# Substitutions in an antibody Fv against a Clostridioides difficile metalloendopeptidase family protein

The target was a peptidoglycan DD-metalloendopeptidase family protein from Clostridioides difficile.

Target sequence: MSCTKGKEVKSLLNGIVVDVFDDEEYGQSVKIKSDNNIVVVYSNLDKNVSVKKEQKVTEGQSLGTVGSTSQIESEEGIHVHLEAYSGEKSIDPMSLIK

Starting Fv, numbered sequentially along each chain: VH: QVQLVQSGAEVKKPGSSVKVSCKASGGHFHTPVISWVRQAPGQGLEWMGSITIHYGTTNYAQKFQGRVTITADESTSTAYMELSSLRSEDTAVYYCARELNKVFLHWGQGTLVTVSS VL: DIQMTQSPSSVSASVGDRVTITCRASQGISSRLNWYQQKPGKAPKLLIYAASKLLSGVPSRFSGSGSGTDFTLTISSLQPEDFATYYCQQYYSGYTFGQGTKVEIK

Predicted starting complex, target first:
Amino acid sequence: MSCTKGKEVKSLLNGIVVDVFDDEEYGQSVKIKSDNNIVVVYSNLDKNVSVKKEQKVTEGQSLGTVGSTSQIESEEGIHVHLEAYSGEKSIDPMSLIK
Amino acid sequence: QVQLVQSGAEVKKPGSSVKVSCKASGGHFHTPVISWVRQAPGQGLEWMGSITIHYGTTNYAQKFQGRVTITADESTSTAYMELSSLRSEDTAVYYCARELNKVFLHWGQGTLVTVSS
Amino acid sequence: DIQMTQSPSSVSASVGDRVTITCRASQGISSRLNWYQQKPGKAPKLLIYAASKLLSGVPSRFSGSGSGTDFTLTISSLQPEDFATYYCQQYYSGYTFGQGTKVEIK
């Protein structure tokens, strides 16, 4: 969901960083997979991410900050982009917030 | 890389319907919004409607309301545009395009639909 | 519906020329306007979004300006690969394209 530029982006779940990558549309991204096969992708991050591939993370751990790495800037300003999956099925990332 | 691949050219008779497919591939775990835009020979671009693939939510241009139906299959990341009651003036190249923040960033290769007696 | 009117319909220009294309909306659209380039037989390609923001990878000779109802696309020094048709497109209410401006070699 939306965060202001430079705002800390925190993991929504415990898991392992399965990829750190640059997406052609959504920019600097981190992909985290939990023990129960929930995957969350955090995008539009600043290039200086705080985690590395294969790193264990806990819920609330910093992944980096909101950046301007997305190809198209939103009219509403700088926002983190979130996607979440259970297996192959898309789920609402906000459903993961307790 | 994000790619949009459309179904092949079609020749149709007036009064019939056509259904064009648009399969999205590439990219990382994204829920695309797909728009349909057509272009008659030698003419400009005309937006027809859109769908959010994950939600199935559609929007149609007023000109096409009642004749166009846009659907999607999330499991295959494929959008479909069906245009009914075809007329000769519906002869055009039909494009699908992926929206990002209200811009058409990636486009399919286009599908020529020819409507003739 | 919001109508978008482009001027001119075509322009004949030489390599190195400055080319200016205008787009007028039938009502105010703030800065919610995109510019696309299309070559024959090809799908359109985004150049400028939000009236003035240059897409990454698009040459800096392209620029956009305007807000409200009057918008301009400028090519500061025309190159051989720039001969194409250019379309503006509003996204304030639905999506409407201008009729296009063809830039031809002369």
């Amino acid at each position: 969901m939306s965060c202001t530029k430079g705002k800390e982006v925190k993991s929504l779940l415990n898991g392992i960083v399965v990829d750190v990558f640059d997406d052609e549309e959504y920019g600097q991204s981190v992909k985290i997979k939990s023990d129960n096969n929930i995957v969350v992708v955090y995008s539009n991050l600043d290039k200086n991410v705080s985690v590395k591939k294969e790193q264990k993370v806990t819920e609330g751990q910093s992944l980096g900050t909101v950046g301007s790495t997305s190809q198209i800037e939103s009219e509403e300003g700088i926002h983190v982009h979130l996607e979440a999956y259970s297996g192959e099925k898309s789920i609402d990332p906000m459903s993961l917030i307790k | 890389q994000v790619q949009l691949v459309q179904s092949g050219a079609e020749v149709k008779k007036p009064g019939s319907s056509v259904k064009v497919s648009c399969k999205a591939s590439g990219g990382h775990f994204h829920t695309p919004v797909i728009s349909w835009v057509r272009q008659a020979p030698g003419q400009g671009l005309e937006w027809m409607g859109s769908i959010t693939i994950h939600y199935g939510t559609t929007n149609y241009a007023q000109k096409f309301q009642g004749r166009v139906t846009i659907t999607a299959d999330e499991s295959t990341s494929t959008a479909y545009m069906e245009l009914s009651s075809l007329r000769s003036e519906d002869t055009a190249v039909y494009y699908c395009a992926r929206e990002l923040n209200k811009v058409f960033l990636h486009w399919g290769q286009g599908t020529l639909v020819t409507v003739s007696s | 519906d919001i109508q978008m009117t482009q001027s001119p319909s075509s322009v004949s220009a030489s390599v190195g020329d400055r080319v200016t294309i205008t787009c007028r909306a039938s009502q105010g659209i703030s800065s919610r306007l995109n510019w696309y380039q299309q070559k024959p037989g090809k799908a359109p390609k985004l150049l400028i979004y939000a009236a003035s923001k240059l897409l990454s990878g698009v040459p800096s000779r392209f620029s956009g300006s305007g807000s409200g109802t009057d918008f301009t696309l400028t090519i500061s020094s025309l190159q051989p690969e720039d001969f194409a048709t250019y379309y503006c497109q509003q996204y304030y209410s639905g999506y409407t394209f201008g009729q296009g401006t063809k830039v031809e070699i002369k």

All structures were predicted, and every effect was derived by comparing computed interfaces rather than by measurement.

## CDR-H3 and the adjoining VL surface

Predicted engagement of the target by the candidate carrying VH H28Q, L100K and L105I waned. Neither it nor the starting Fv could be placed reliably on the target, so contacts could not explain the result. The starting Fv remained the parent sequence.

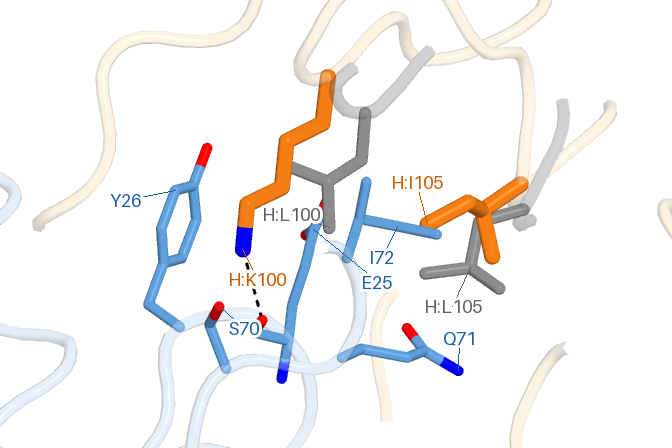
VH L100K and L105I near target Glu25, Tyr26 and Ile72, with old side chains in gray, new ones in orange and target residues in blue. Only one of the repeated predictions is pictured each time, with dashes for its possible hydrogen bonds; only those that persist from model to model count as bonds in the text.

When the binder was given VH R98K with VL Y49W and L55F, it was predicted to bind better. A defined binding mode emerged, in which VH Lys98 formed a salt bridge with target Glu25. VL Trp49, in the framework, lay against target Ile72 and Glu73, and VL Phe55, in CDR-L2, against target Gln71 and Ile72. The larger aromatic faces may have helped cover this loop, although no substitution was tested alone. This candidate became the parent sequence.

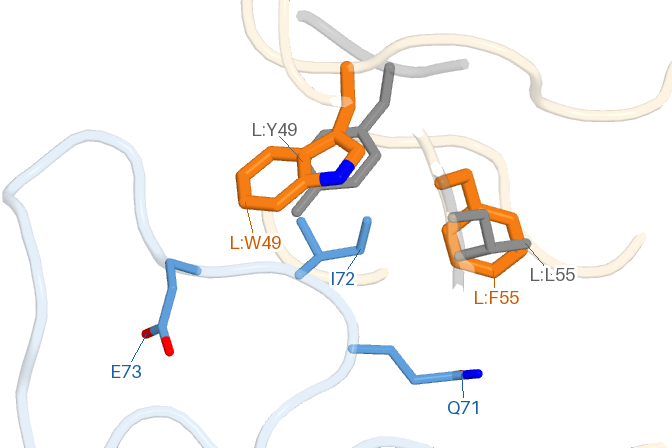
VL Y49W and L55F beside target Gln71, Ile72 and Glu73.

With VH V103Q and H106F and VL Y91W introduced, the target was expected to be held far more weakly. In the parent, VH Val103 touched target Ile72, VH His106 hydrogen-bonded to target Glu25, and VL Tyr91 grazed target Glu75. The candidate had no dependable placement, perhaps because phenylalanine could not supply that hydrogen bond and glutamine brought polarity to a hydrophobic contact.

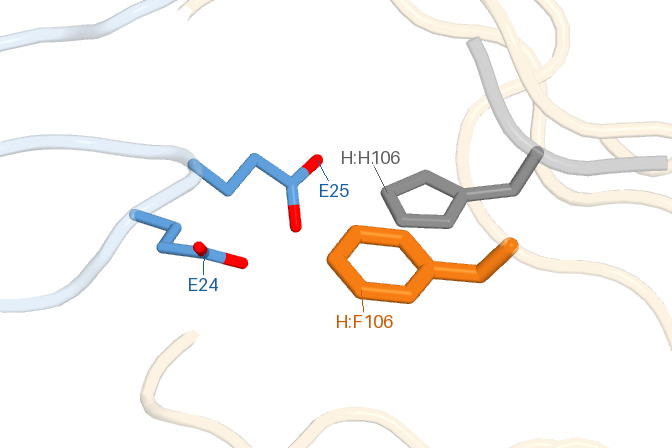
VH H106F beside target Glu24 and Glu25.

Per the model, VH Y55L and L100A with VL R32K probably impaired recognition severely, and the binding mode became uncertain. VH Leu100 had nestled against target Glu25, Tyr26 and Ile72, a site that alanine would fill poorly. The loss could also have involved VL Arg32, which had formed a salt bridge with target Glu75, or VH Tyr55, which had skimmed target Ile91 to Pro93.

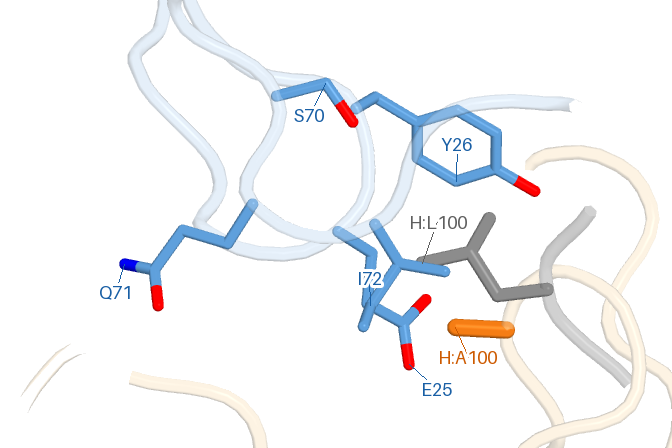
VH L100A among target Glu25, Tyr26 and Ile72.

## CDR-H1, CDR-H3 and their neighbours

The predicted effect of VH F29I, H30F and N101D on binding, judged against the parent sequence, was a reduction. VH Phe29 had rested on target Asp23, Tyr26, Val41, His81 and Glu83, and VH His30 on target Tyr85. VH Asn101 had hydrogen-bonded to the backbone of target Ile72. The new contacts could not be assigned, but aspartate may have been repelled by nearby target Glu73.

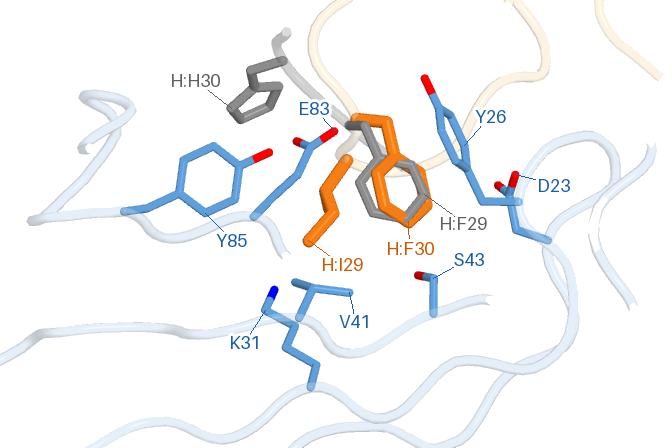
VH H30F and F29I with target Asp23, Tyr26, Val41, Glu83 and Tyr85.

The computed outcome of VH K98H, L100I and L105F was a strongly destabilized complex, with no trustworthy geometry. A mostly neutral histidine was unlikely to keep the salt bridge from VH Lys98 to target Glu25, and β-branched isoleucine may have fitted the VH Leu100 site badly. VH Leu105 had only brushed target Glu25 and Gln71.

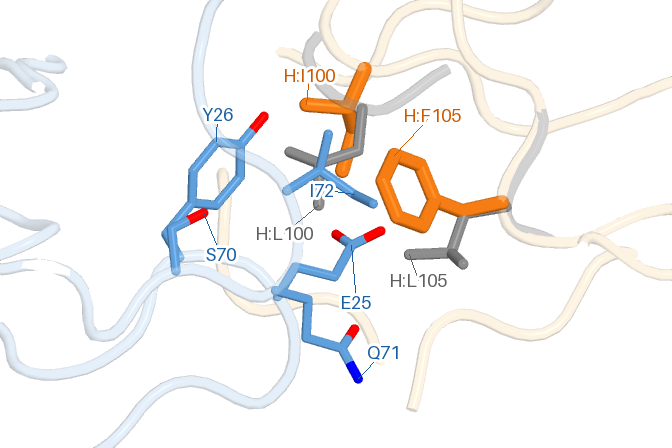
VH L100I and L105F, overlaid on the parent's pose, near target Glu25, Tyr26, Gln71 and Ile72.

Modelled engagement by the candidate with VH Y55L and L105G and VL R32K waned sharply, leaving its position unresolved. Both original VH residues had made only glancing contacts, which hardly explained so large a drop. Glycine may have loosened CDR-H3, or lysine may have paired with target Glu75 less well than the longer VL Arg32.

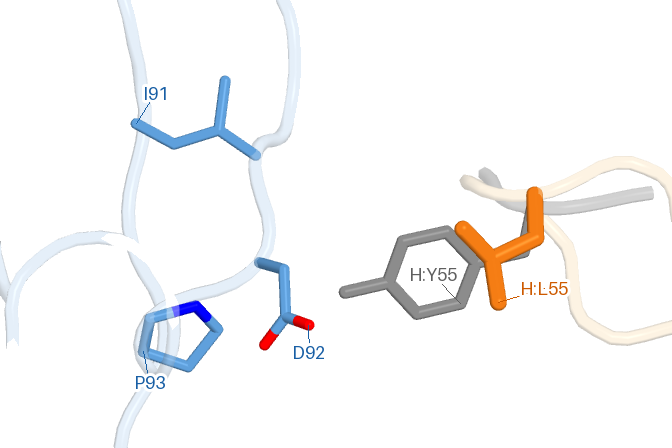
VH Y55L, overlaid on the parent's pose, near target Ile91, Asp92 and Pro93.

Given VH F29Y, L100Y and L105K, the binder was predicted to bind much worse. No reliable complex was obtained. VH Phe29 and Leu100 had both leaned on target Tyr26, in partly hydrophobic sites that may not have accepted extra bulk and a hydroxyl group. Lysine also added a charge where VH Leu105 had lightly met the target.

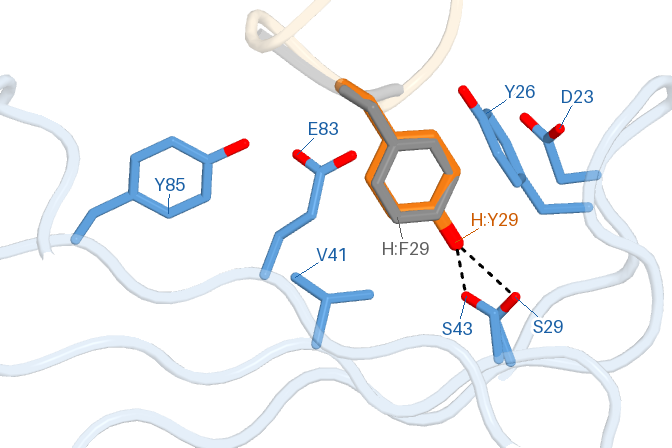
VH F29Y among target Asp23, Tyr26, Val41 and Glu83.

With VH T31H and VL R32E in place, the target was expected to be held more weakly. VH Thr31 had hydrogen-bonded to target Glu83, and VL Arg32 had paired with target Glu75. The candidate's orientation was uncertain, but the charge reversal plausibly turned that attraction into repulsion.

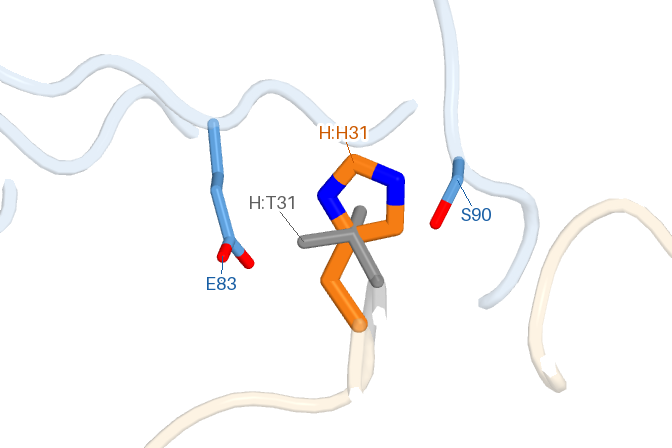
VH T31H near target Glu83 and Ser90.

According to the model, VH K98R, L100F and V103Y probably impaired recognition, and no clear binding mode remained. Arginine kept the charge that VH Lys98 had offered target Glu25, though in a different shape. The aromatic rings may have crowded target Ile72, which the smaller VH Leu100 and Val103 had both contacted.

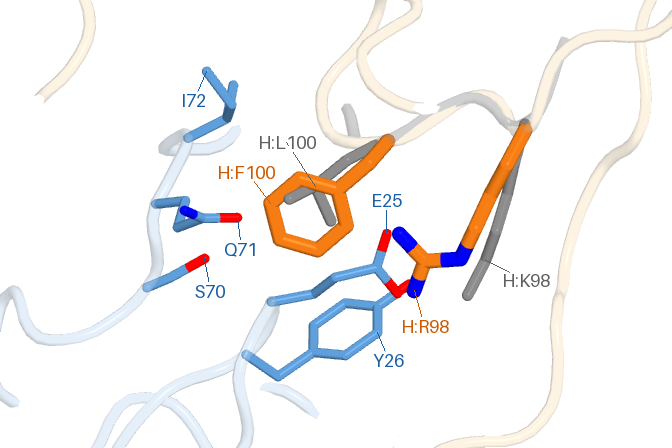
VH L100F and K98R, overlaid on the parent's pose, near target Glu25, Tyr26 and Ile72.

Judged against the parent sequence, the computed effect of VH T31H, V33D and L105I on binding was an improvement. VH His31 exchanged the threonine's hydrogen bond to target Glu83 for one to target Ser90, and settled against target Tyr85. VH Ile105 packed against target Glu25 and Ile72, where leucine had scarcely reached the surface, while VH position 33 made no stable contact before or after.

Elsewhere, VH Phe29 gained contact with target Phe21, VH His30 left target Tyr85, and VH Val2 lost a backbone hydrogen bond to target Glu24. Closer packing may have outweighed these losses, but T31H and L105I had each appeared in a poorer candidate, and neither could be credited alone. All three substitutions entered the parent sequence.

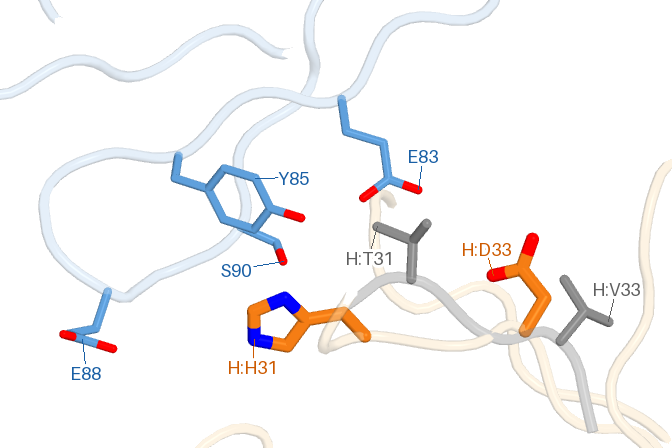
VH T31H and V33D with target Glu83, Tyr85, Glu88 and Ser90.

The predicted outcome of VH L100G with VL A50V and F55W was a greatly destabilized complex of uncertain arrangement. Glycine removed the side chain that had met target Glu25, Tyr26 and Ile72, probably leaving a gap. The VL substitutions added bulk where Ala50 had just reached target Glu75 and Phe55 had covered target Gln71 and Ile72.

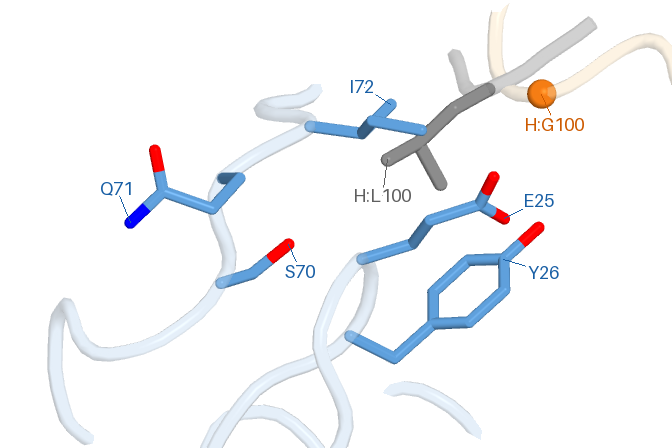
VH L100G among target Glu25, Tyr26 and Ile72.

## CDR-H2 and the flanking loops

Predicted engagement by the VH H31I, Y55D and N101S candidate waned. VH Ile31 lost the histidine's contacts with target Tyr85 and Ser90. VH Asp55 no longer met target Asp92, possibly through charge repulsion, and the shorter VH Ser101 lacked the hydrogen bond to the target Ile72 backbone. New packing of VH His54 on target Asp92 and VH Glu74 on target Ser90 apparently did not compensate.

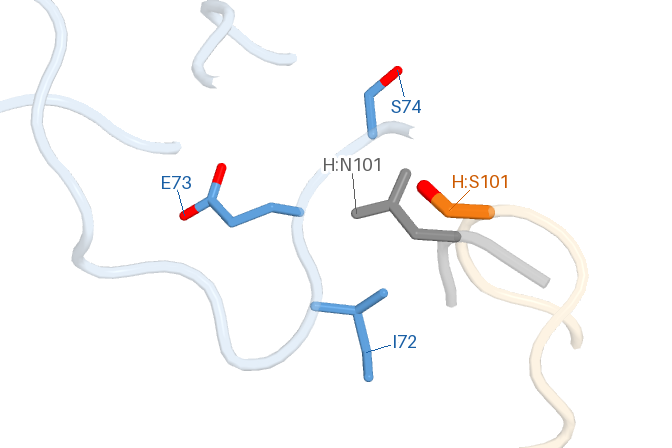
VH N101S beside target Ile72, Glu73 and Ser74.

When given VH H54R and K98M, the binder was predicted to bind far better. VH His54 had lain against target Glu83 and Pro93, whereas arginine, a longer hydrogen-bond donor, reached target His81 and the backbone of target Leu82. VH Met98 gave up the salt bridge but packed against both target Glu25 and Tyr26, suggesting that a flexible nonpolar chain could serve in place of a charge.

VH Val2 and His30 also gained backbone hydrogen bonds to target Glu25 and Tyr85, respectively, while VH Phe29 left target Phe21 and VH His31 left target Tyr85. The two substitutions were not tested separately, and both joined the parent sequence.

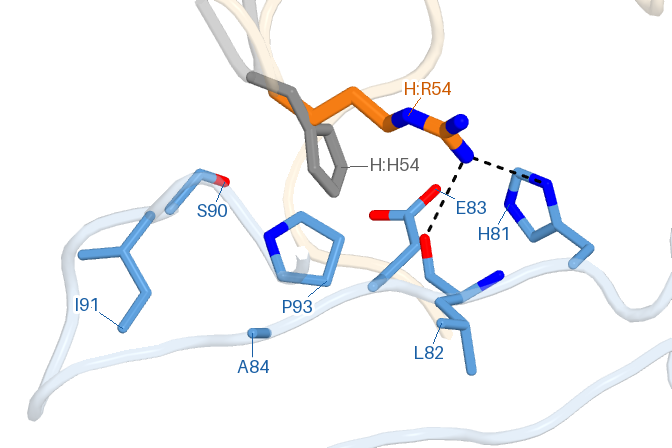
VH H54R with target His81, Leu82, Glu83 and Pro93.

With VH I53L, L100F and N101I introduced, the target was expected to be held far more weakly, and the Fv could not be positioned with confidence. VH Ile53 had been marginal to the interface at target Ser90, so the CDR-H3 changes seemed likelier causes. Phenylalanine may have overfilled the VH Leu100 site, and isoleucine lacked the amide of VH Asn101 for bonding to the target Ile72 backbone.

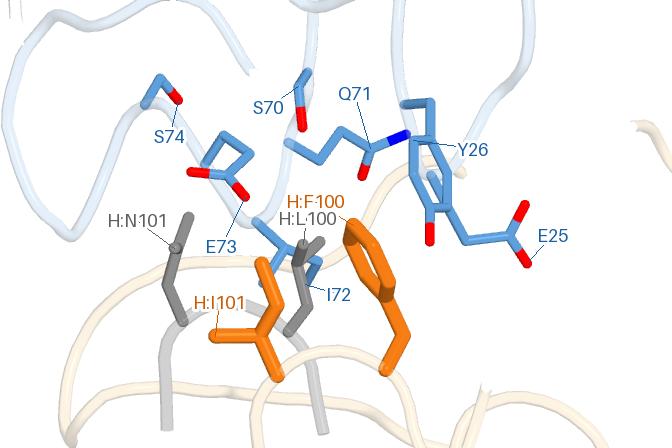
VH L100F and N101I near target Glu25, Tyr26, Ile72, Glu73 and Ser74.

Per the model, VH L100P and K102I probably impaired recognition greatly, leaving no credible placement. Isoleucine could not replace the salt bridge between VH Lys102 and target Glu75. Proline may have both distorted CDR-H3 and forfeited the leucine's packing against target Glu25, Tyr26 and Ile72.

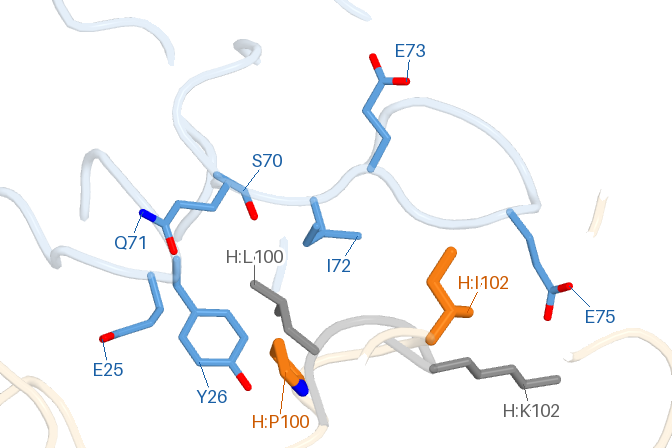
VH L100P and K102I, overlaid on the parent's pose, near target Tyr26, Ile72 and Glu75.

## The site around VH Phe29

The modelled effect of VH F29I and N101R on binding, relative to the parent sequence, was a large reduction. VH Ile29 kept target Tyr26 and Glu83 but, unlike the larger ring, did not reach target Asp23 or Val41. VH Arg101 lay along target Ile72 to Ser74 without the backbone hydrogen bond, and VH His30 lost target Tyr85 and Glu88. Positive charge near an acidic loop evidently did not offset these losses.

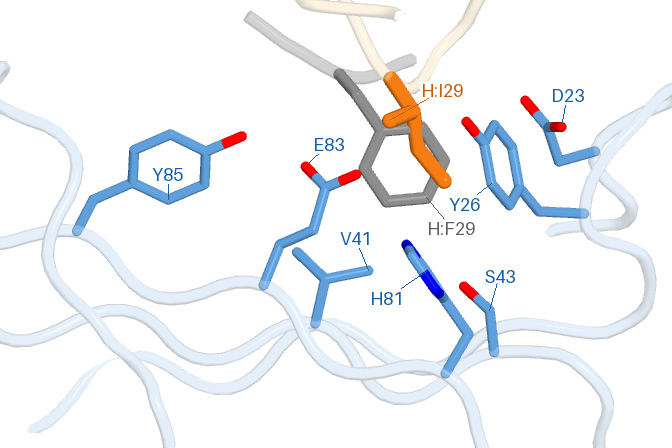
VH F29I among target Asp23, Tyr26, Val41 and Glu83.

The computed outcome of VH F29L and I53Y with VL R32M was a destabilized complex. VH Leu29 retained target Tyr26, Val41 and Glu83 but not Asp23, and VH Tyr53 lost the faint contact with target Ser90. VL Met32 still touched target Glu75 but could form no salt bridge. VH His30 again lost target Tyr85 and Glu88, and new backbone hydrogen bonds from VH Gln1 and His28 to target Glu24 and Asp23 appeared insufficient.

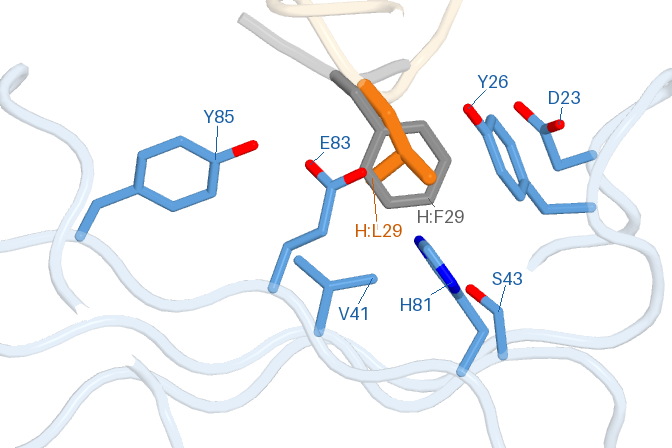
VH F29L among target Asp23, Tyr26, Val41 and Glu83.

## The interface as a whole

The best design was the candidate that introduced VH H54R and K98M. Relative to the starting Fv, it carried VH T31H, V33D, H54R, R98M and L105I, and VL Y49W and L55F. Its predicted binding was far better than at the start, although the interface was modelled with only moderate confidence.

Final sequence: VH: QVQLVQSGAEVKKPGSSVKVSCKASGGHFHHPDISWVRQAPGQGLEWMGSITIRYGTTNYAQKFQGRVTITADESTSTAYMELSSLRSEDTAVYYCAMELNKVFIHWGQGTLVTVSS VL: DIQMTQSPSSVSASVGDRVTITCRASQGISSRLNWYQQKPGKAPKLLIWAASKLFSGVPSRFSGSGSGTDFTLTISSLQPEDFATYYCQQYYSGYTFGQGTKVEIK

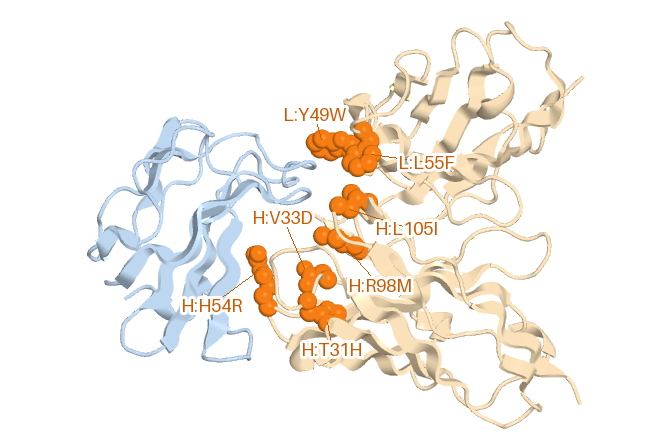
The final complex, with the target in pale blue, the binder in pale orange and side chains that differ from the start as orange spheres.

The predictions favored nonpolar packing around target Glu25, Tyr26 and Ile72, supplied by VH Met98, Leu100, Val103 and Ile105, with the aromatic VL Trp49 and Phe55 also covering target Ile72. They likewise favored phenylalanine at VH 29, spanning target Asp23, Tyr26, Val41 and Glu83. Every candidate that replaced VH Leu100 or Phe29 fared worse, although each carried other substitutions too.

Around this core, the predictions favored basic side chains facing the target's acidic loop: VH Lys102 and VL Arg32 at target Glu75, and VL Lys53 at target Glu73. They also favored well-placed hydrogen-bond donors, namely VH Arg54 for target His81 and Leu82, VH Asn101 for the target Ile72 backbone, and VH His28, His30 and His106 for target Asp23, Glu88 and Glu25, respectively.

As far as combined substitutions could show, the changes to avoid were shrinking, enlarging or rebranching VH Leu100, replacing VH Phe29 or Asn101, and altering the basic residues that faced target Glu75.